A minibinder against a bacterial FAS1-like dehydratase domain-containing protein

The starting design, a 93-residue minibinder, laid its first strand along a strand of the target and rested its helix on the neighboring surface. All structures and outcomes were computed rather than measured, with each effect inferred by comparing predicted interfaces.

Target sequence: MLDKNAIGRSSPPTLNEVEKGSIRRFAEAIGDYNPIYYDEEYARASGYPTIVAPPTFPASFHSAADLRELLGVGIKSLLHAEQGFEYERPIFAGDRIYVATKVADVLERSGPAGRMDVAVIEDEGRDEEGNLVFRARRTLIVRAAKENA

Starting binder sequence: VIRAYPRIKDKEDDEVIEIEVEVTVTITDNGDGTVTVTLTATYNGRTKTETYVIRAEDAGERIYFLLLRFLNKMFFAVFEEYRRRRLRRRRRR

Backbone model:
């Protein structure tokens, strides 16, 4: 089962530069063609300072986190049970965001297939001044590789 | 079943603008190397359903991106309400 001592383990912050091209590629990958993600003049006319990153864009950020290292076990499979995004403000093209990932909780649930290990993982993005921009929260059902040994 | 919630904090009113959705993902094996994936979500009294046929070997990654697509459309409405509230407050100042 997952080690409760993993709670509080965190990666160091990793810089993510939010570029117009990255926003476009992400929006295309998820199939959202809202002009707000592609056309700066349209975004400004809509009342935004520039192109807006899609609200789910933090799913594309890089952190230094290795979930196996943070959780202290090998991971056989992952299922997403919850996905949350909490913003202090929207993310825009030109932002520079430092992203760190931590283990917020480790617990067990009962499911149809018996006991399940659950990890709550939180990503936190801060600007260059240290101001919080977003938190993203994932609740994952984890099958650890050690159970096969 | 996947629970998802987009939200943004409105610091000026100390409020959270959010919706919460439950996305049901149904996967049916078609028996030919493909699966049918159905995403169903309800929010603001509306139900949206999208159905896709994808290769079974690609299902895990593709389902996650389809989920992000669903969430993105819903969460953007939260951004627009946030923007509207900020504009109203600025005009009053």

Binder residues Arg3, Tyr5, Arg7 and Lys9 formed backbone hydrogen bonds with the target from Ala81 to Tyr87. On the binder's helix, Leu68, Phe75, Phe76 and Phe79 covered largely nonpolar patches, with the polar Asn72 among them.

The first variant was Y64Q/N72Q/Y82H. Tyr64 had touched target His80 and Gln83, Asn72 had hydrogen-bonded to target Asp32, Tyr37 and Thr56, and Tyr82 had met target Pro90. The combination was predicted to weaken binding greatly. No reliable pose emerged, though glutamine may be too long to reproduce asparagine's bonds.

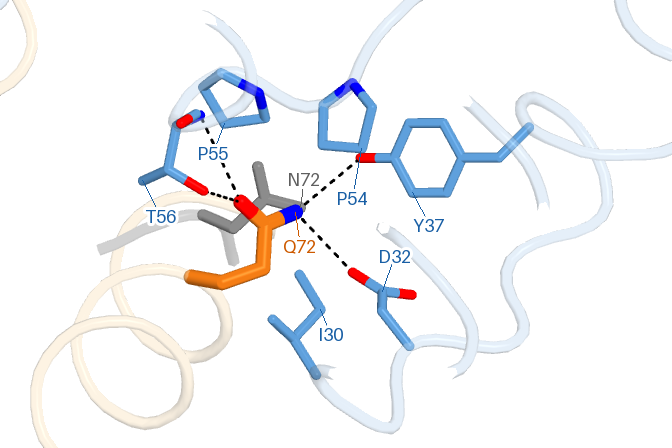
N72Q is shown with the old side chain in gray, the new in orange, and target residues including Asp32, Tyr37 and Thr56 in blue. These views use one predicted model apiece and draw its polar contacts as dashes; the text goes by what most predictions agree on, which may be fewer bonds.

I8M/K9Y/N72F replaced Ile8, which lay against target Tyr87, Arg89 and Pro90, along with the strand-pairing Lys9 and Asn72. The computed verdict was a severely impaired binder. Its placement was uncertain, but a phenyl ring cannot supply the hydrogen bonds of an amide.

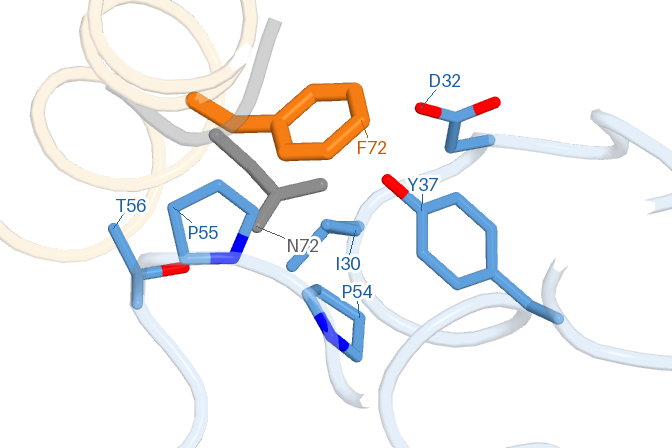
N72F is shown with target Asp32, Tyr37 and Thr56.

I8Y/N72I/K73R changed two of the same positions plus Lys73, which grazed target Asp32. The prediction was greatly reduced binding, again without a dependable pose. All three heavy losses shared the removal of Asn72, suggesting that its bonds mattered, although it was never changed alone.

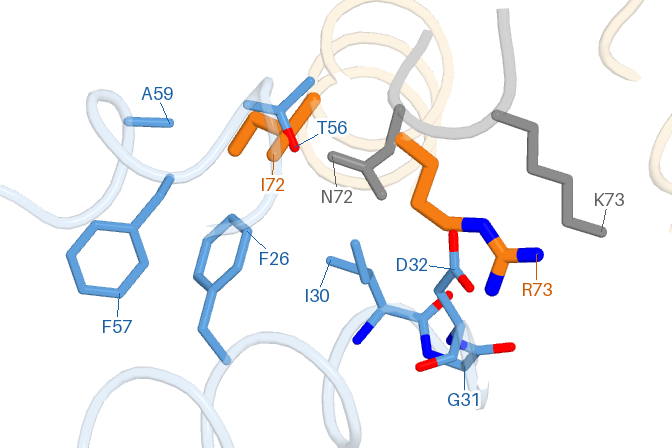
N72I and K73R are overlaid on the earlier pose near target Ile30, Asp32 and Thr56.

With Y5T/L68D, the binder gave up a tyrosine over target Gly84 and a leucine against target Phe26, Thr56 and Ala59. It was expected to bind less avidly. The model could not place it confidently; burying a charge in that nonpolar patch would probably be costly.

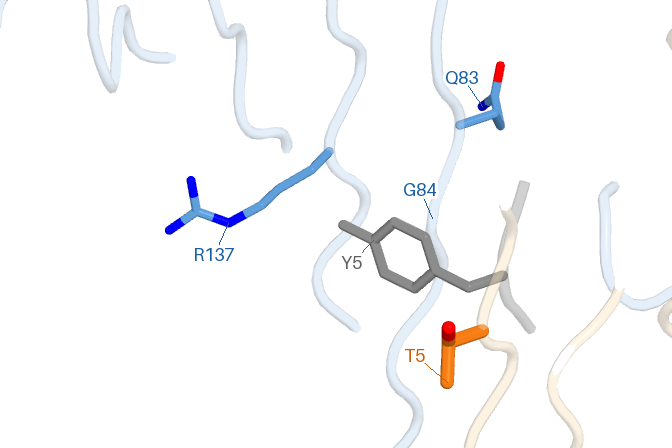
Y5T is shown with target Gln83, Gly84 and Arg137.

In P6I/V35Y/F65L, Pro6 had only brushed target Phe85, Phe65 had brushed target Ile30, and Val35 had no steady contact. Predicted binding moved sharply upward, and this became the current lead. Ile6 packed against target Tyr87, while the other two stayed peripheral. Replacing proline, which lacks a backbone NH, may have regularized the strand, but its contribution was not isolated.

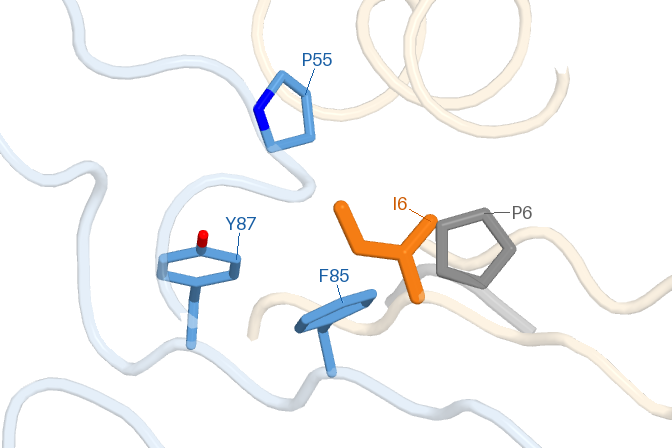
P6I is shown with target Pro55, Phe85 and Tyr87.

R7T/L68Y altered Arg7, salt-bridged to target Glu86, and the nonpolar Leu68. It was modelled as a worse binder than the current lead. Thr7 kept the backbone pairing but lost the bridge, and Tyr68 no longer packed on target Phe26, perhaps because its ring fitted poorly.

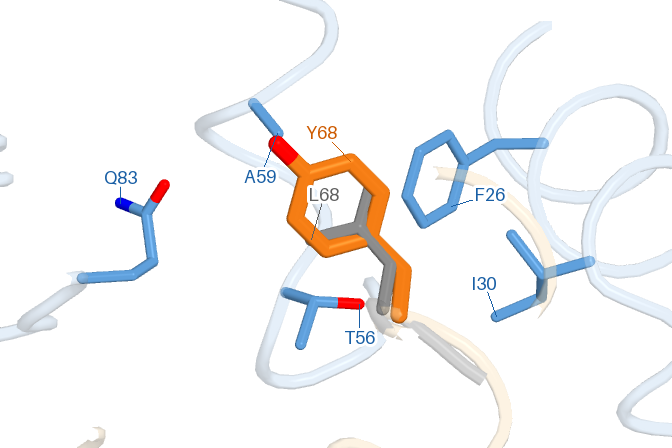
L68Y is shown with target Phe26, Thr56 and Ala59.

A4G/I8L/D13E changed Ala4, at the fringe of target Gln83, Ile8 on its loop patch, and the noncontacting Asp13. These substitutions improved predicted binding and were carried forward. Leu8 kept isoleucine's three partners, and binder Lys9 gained a salt bridge to target Glu88. A small adjustment of the strand may have been responsible.

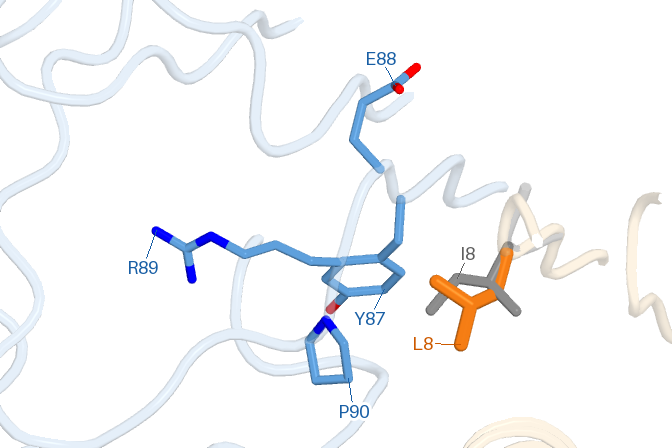
I8L is shown with target Tyr87, Arg89 and Pro90.

K11I/R69Q removed two positive charges: Lys11 had paired with target Glu88, and Arg69 had touched target Ile30 and hydrogen-bonded to the backbone of Gly31. The predicted verdict was an impaired binder. Ile11 made no steady contact and Gln69 retained only Ile30, so the lost polar links were a likely cause.

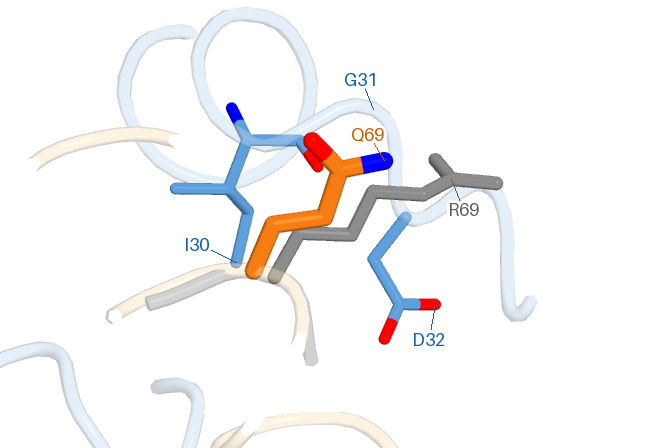
R69Q is shown with target Ile30, Gly31 and Asp32.

E18S/L87E involved two binder residues without steady target contacts. The model indicated essentially unchanged binding, and the current lead stood. Both positions stayed clear of the target, and a new hydrogen bond from binder Glu80 to target Tyr48 brought no evident benefit.

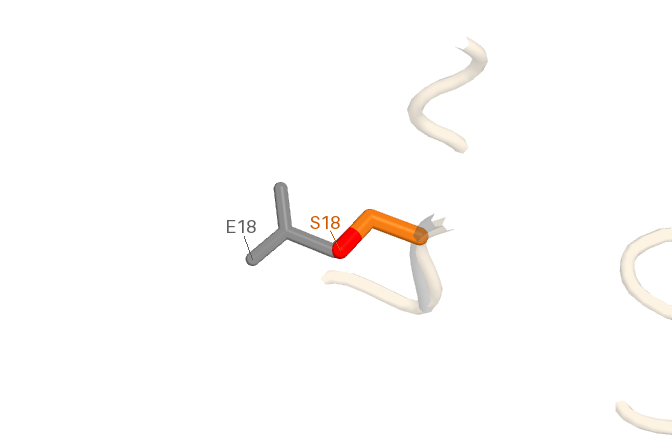
E18S is shown with no target residue close enough to draw.

In R3H/L65Y/R83W, Arg3 had formed a salt bridge with target Glu82, Leu65 had skimmed target Ala29 and Ile30, and Arg83 had rested on target Gly47 and Tyr48. The variant was expected to bind far less avidly. His3 lost the bridge and Tyr65 remained marginal. Trp83 moved to target residues Tyr87 through Pro90, possibly displacing binder Leu8, which lost Arg89 and Pro90.

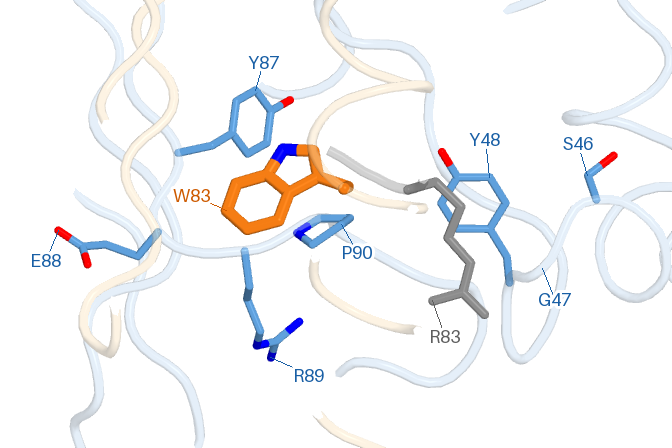
R83W is shown with target Gly47, Tyr48 and Tyr87 through Pro90.

K11E/Y64V/R83H replaced the binder's partners for target Glu88, Gln83 and Gly47, respectively. Computed binding moved downward. Glu11 put a like charge beside target Glu88 and Val64 lost the hydrogen bond to Gln83, either of which could have hurt. His83 kept much of arginine's packing.

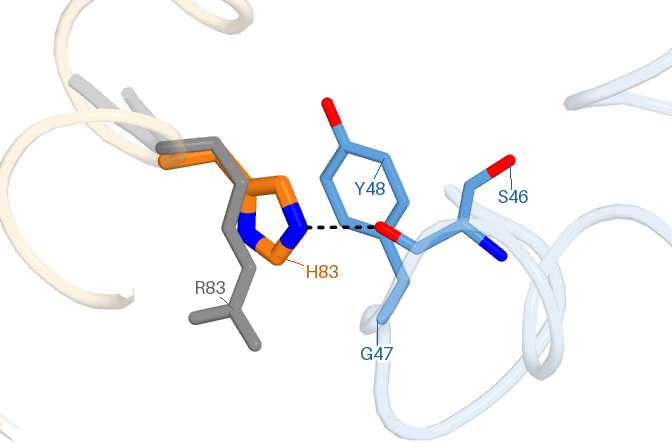
R83H is shown with target Ser46, Gly47 and Tyr48.

V1G/F76I changed Val1, which scarcely reached target Ala81, and Phe76, which spanned target Ile36, Tyr37, Tyr48 and Pro55. The prediction was a better binder, which became the current lead. Ile76 retained only Ile36 and Pro55, and Gly1 stayed marginal, so the contacts did not explain the gain.

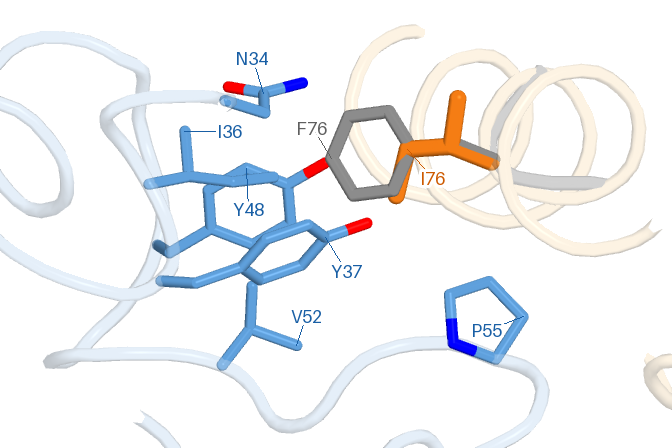
F76I is shown with target Ile36, Tyr37, Tyr48 and Pro55.

I2L/L8K/L68V altered Ile2, against target Ala81, and the leucines beside target Pro90 and Phe26. It weakened predicted binding. Leu2 added target His80, and Val68 traded target Ala59 for Ile30. Lys8 kept only Tyr87, while binder Lys9 lost its backbone pairing and salt bridge, suggesting that the strand's end had loosened.

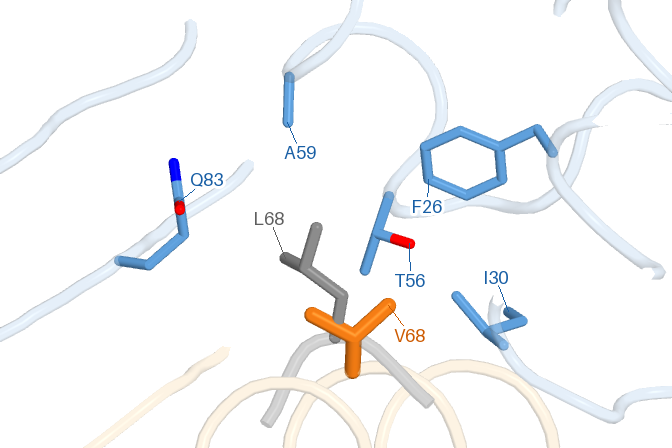
L68V is shown with target Phe26, Ile30, Thr56 and Ala59.

L65Q/L68P changed the peripheral Leu65 and the well-packed Leu68. The modelled verdict was an impaired binder. Gln65 had no steady contact, Pro68 lost target Phe26, and binder Tyr64, Arg69 and Asn72 each lost a hydrogen bond. Proline may have distorted the helix that carried them.

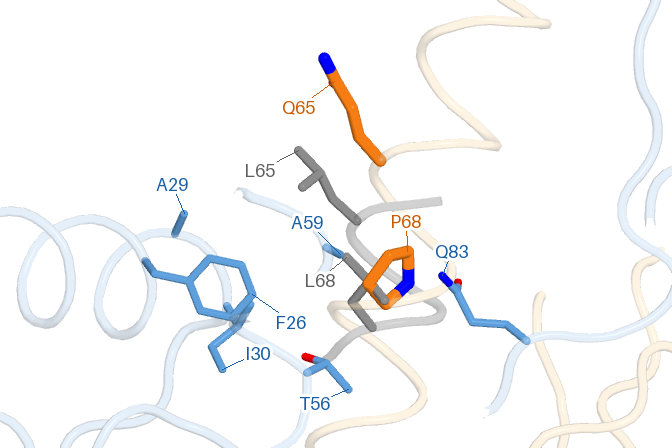
L68P and L65Q are shown with target Phe26, Ile30, Thr56 and Ala59.

In G1A/I6L/L71K, Gly1 had grazed target Ala81, Ile6 had packed on target Tyr87, and Leu71 on target Gln83. Reduced binding was predicted. Leu6 added target Pro55 and Phe85, yet binder Leu68 lost Ala59. Lys71 hydrogen-bonded to target Gln83 while binder Tyr64 ceased to, perhaps an unfavorable exchange.

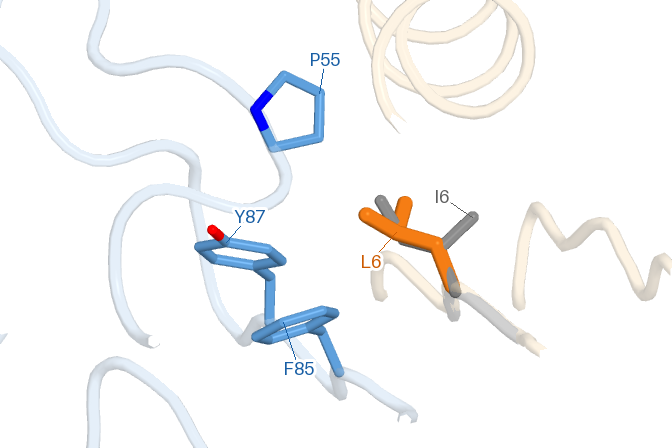
I6L is shown with target Pro55, Phe85 and Tyr87.

R3K/Y64F/F79L replaced the partners of target Glu82 and Gln83, plus Phe79, which lay among target Val52, Pro55, Tyr87 and Pro90. The binder was expected to bind less avidly. Lys3 made no salt bridge, Phe64 lacked the bonding hydroxyl, and Leu79 touched only target Tyr48. Each seemingly conservative substitution thus removed an interaction that may have mattered.

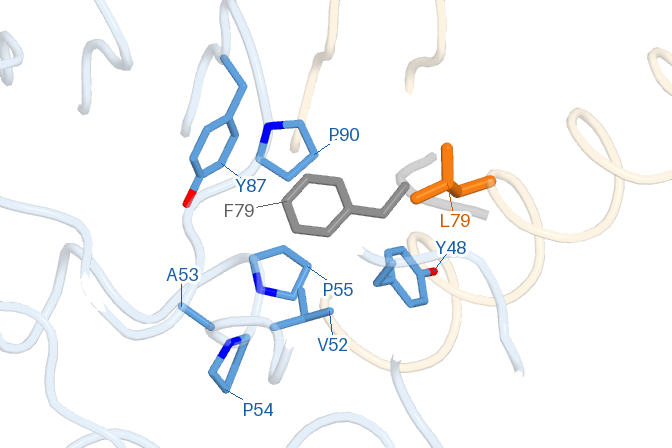
F79L is shown with target Tyr48, Val52, Pro55, Tyr87 and Pro90.

The best design combined P6I/V35Y/F65L, A4G/I8L/D13E and V1G/F76I. It had a confidently modelled interface and was predicted to bind far better than the start.

Final binder sequence: GIRGYIRLKDKEEDEVIEIEVEVTVTITDNGDGTYTVTLTATYNGRTKTETYVIRAEDAGERIYLLLLRFLNKMFIAVFEEYRRRRLRRRRRR

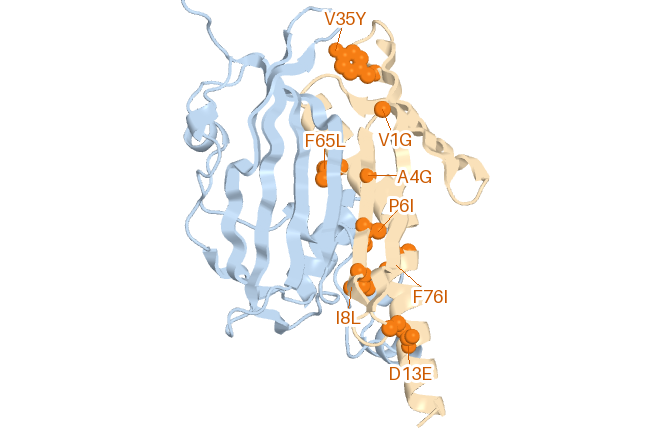
The final complex shows the target in pale blue, the binder in pale orange, and side chains changed from the start as orange spheres.

Although substitutions were always tested in groups, the predictions favored a binder strand paired with target Ala81 through Tyr87, carrying aliphatic Ile6 and Leu8 and positive Arg3, Arg7, Lys9 and Lys11 opposite target Glu82, Glu86 and Glu88. On the binder's helix, they favored Asn72 for its hydrogen bonds, Tyr64 for its hydroxyl, Leu68 for the Phe26 patch, Phe79 for its nonpolar pocket, and arginines at 69 and 83 to reach the target backbone. Phe75 stayed on target Pro55 and Phe85 untested, while isoleucine sufficed at 76. They disfavored variants that replaced Asn72 or Leu68, broke the salt bridges, or put proline in the strand or helix, and additional contacts alone did not ensure better predicted binding.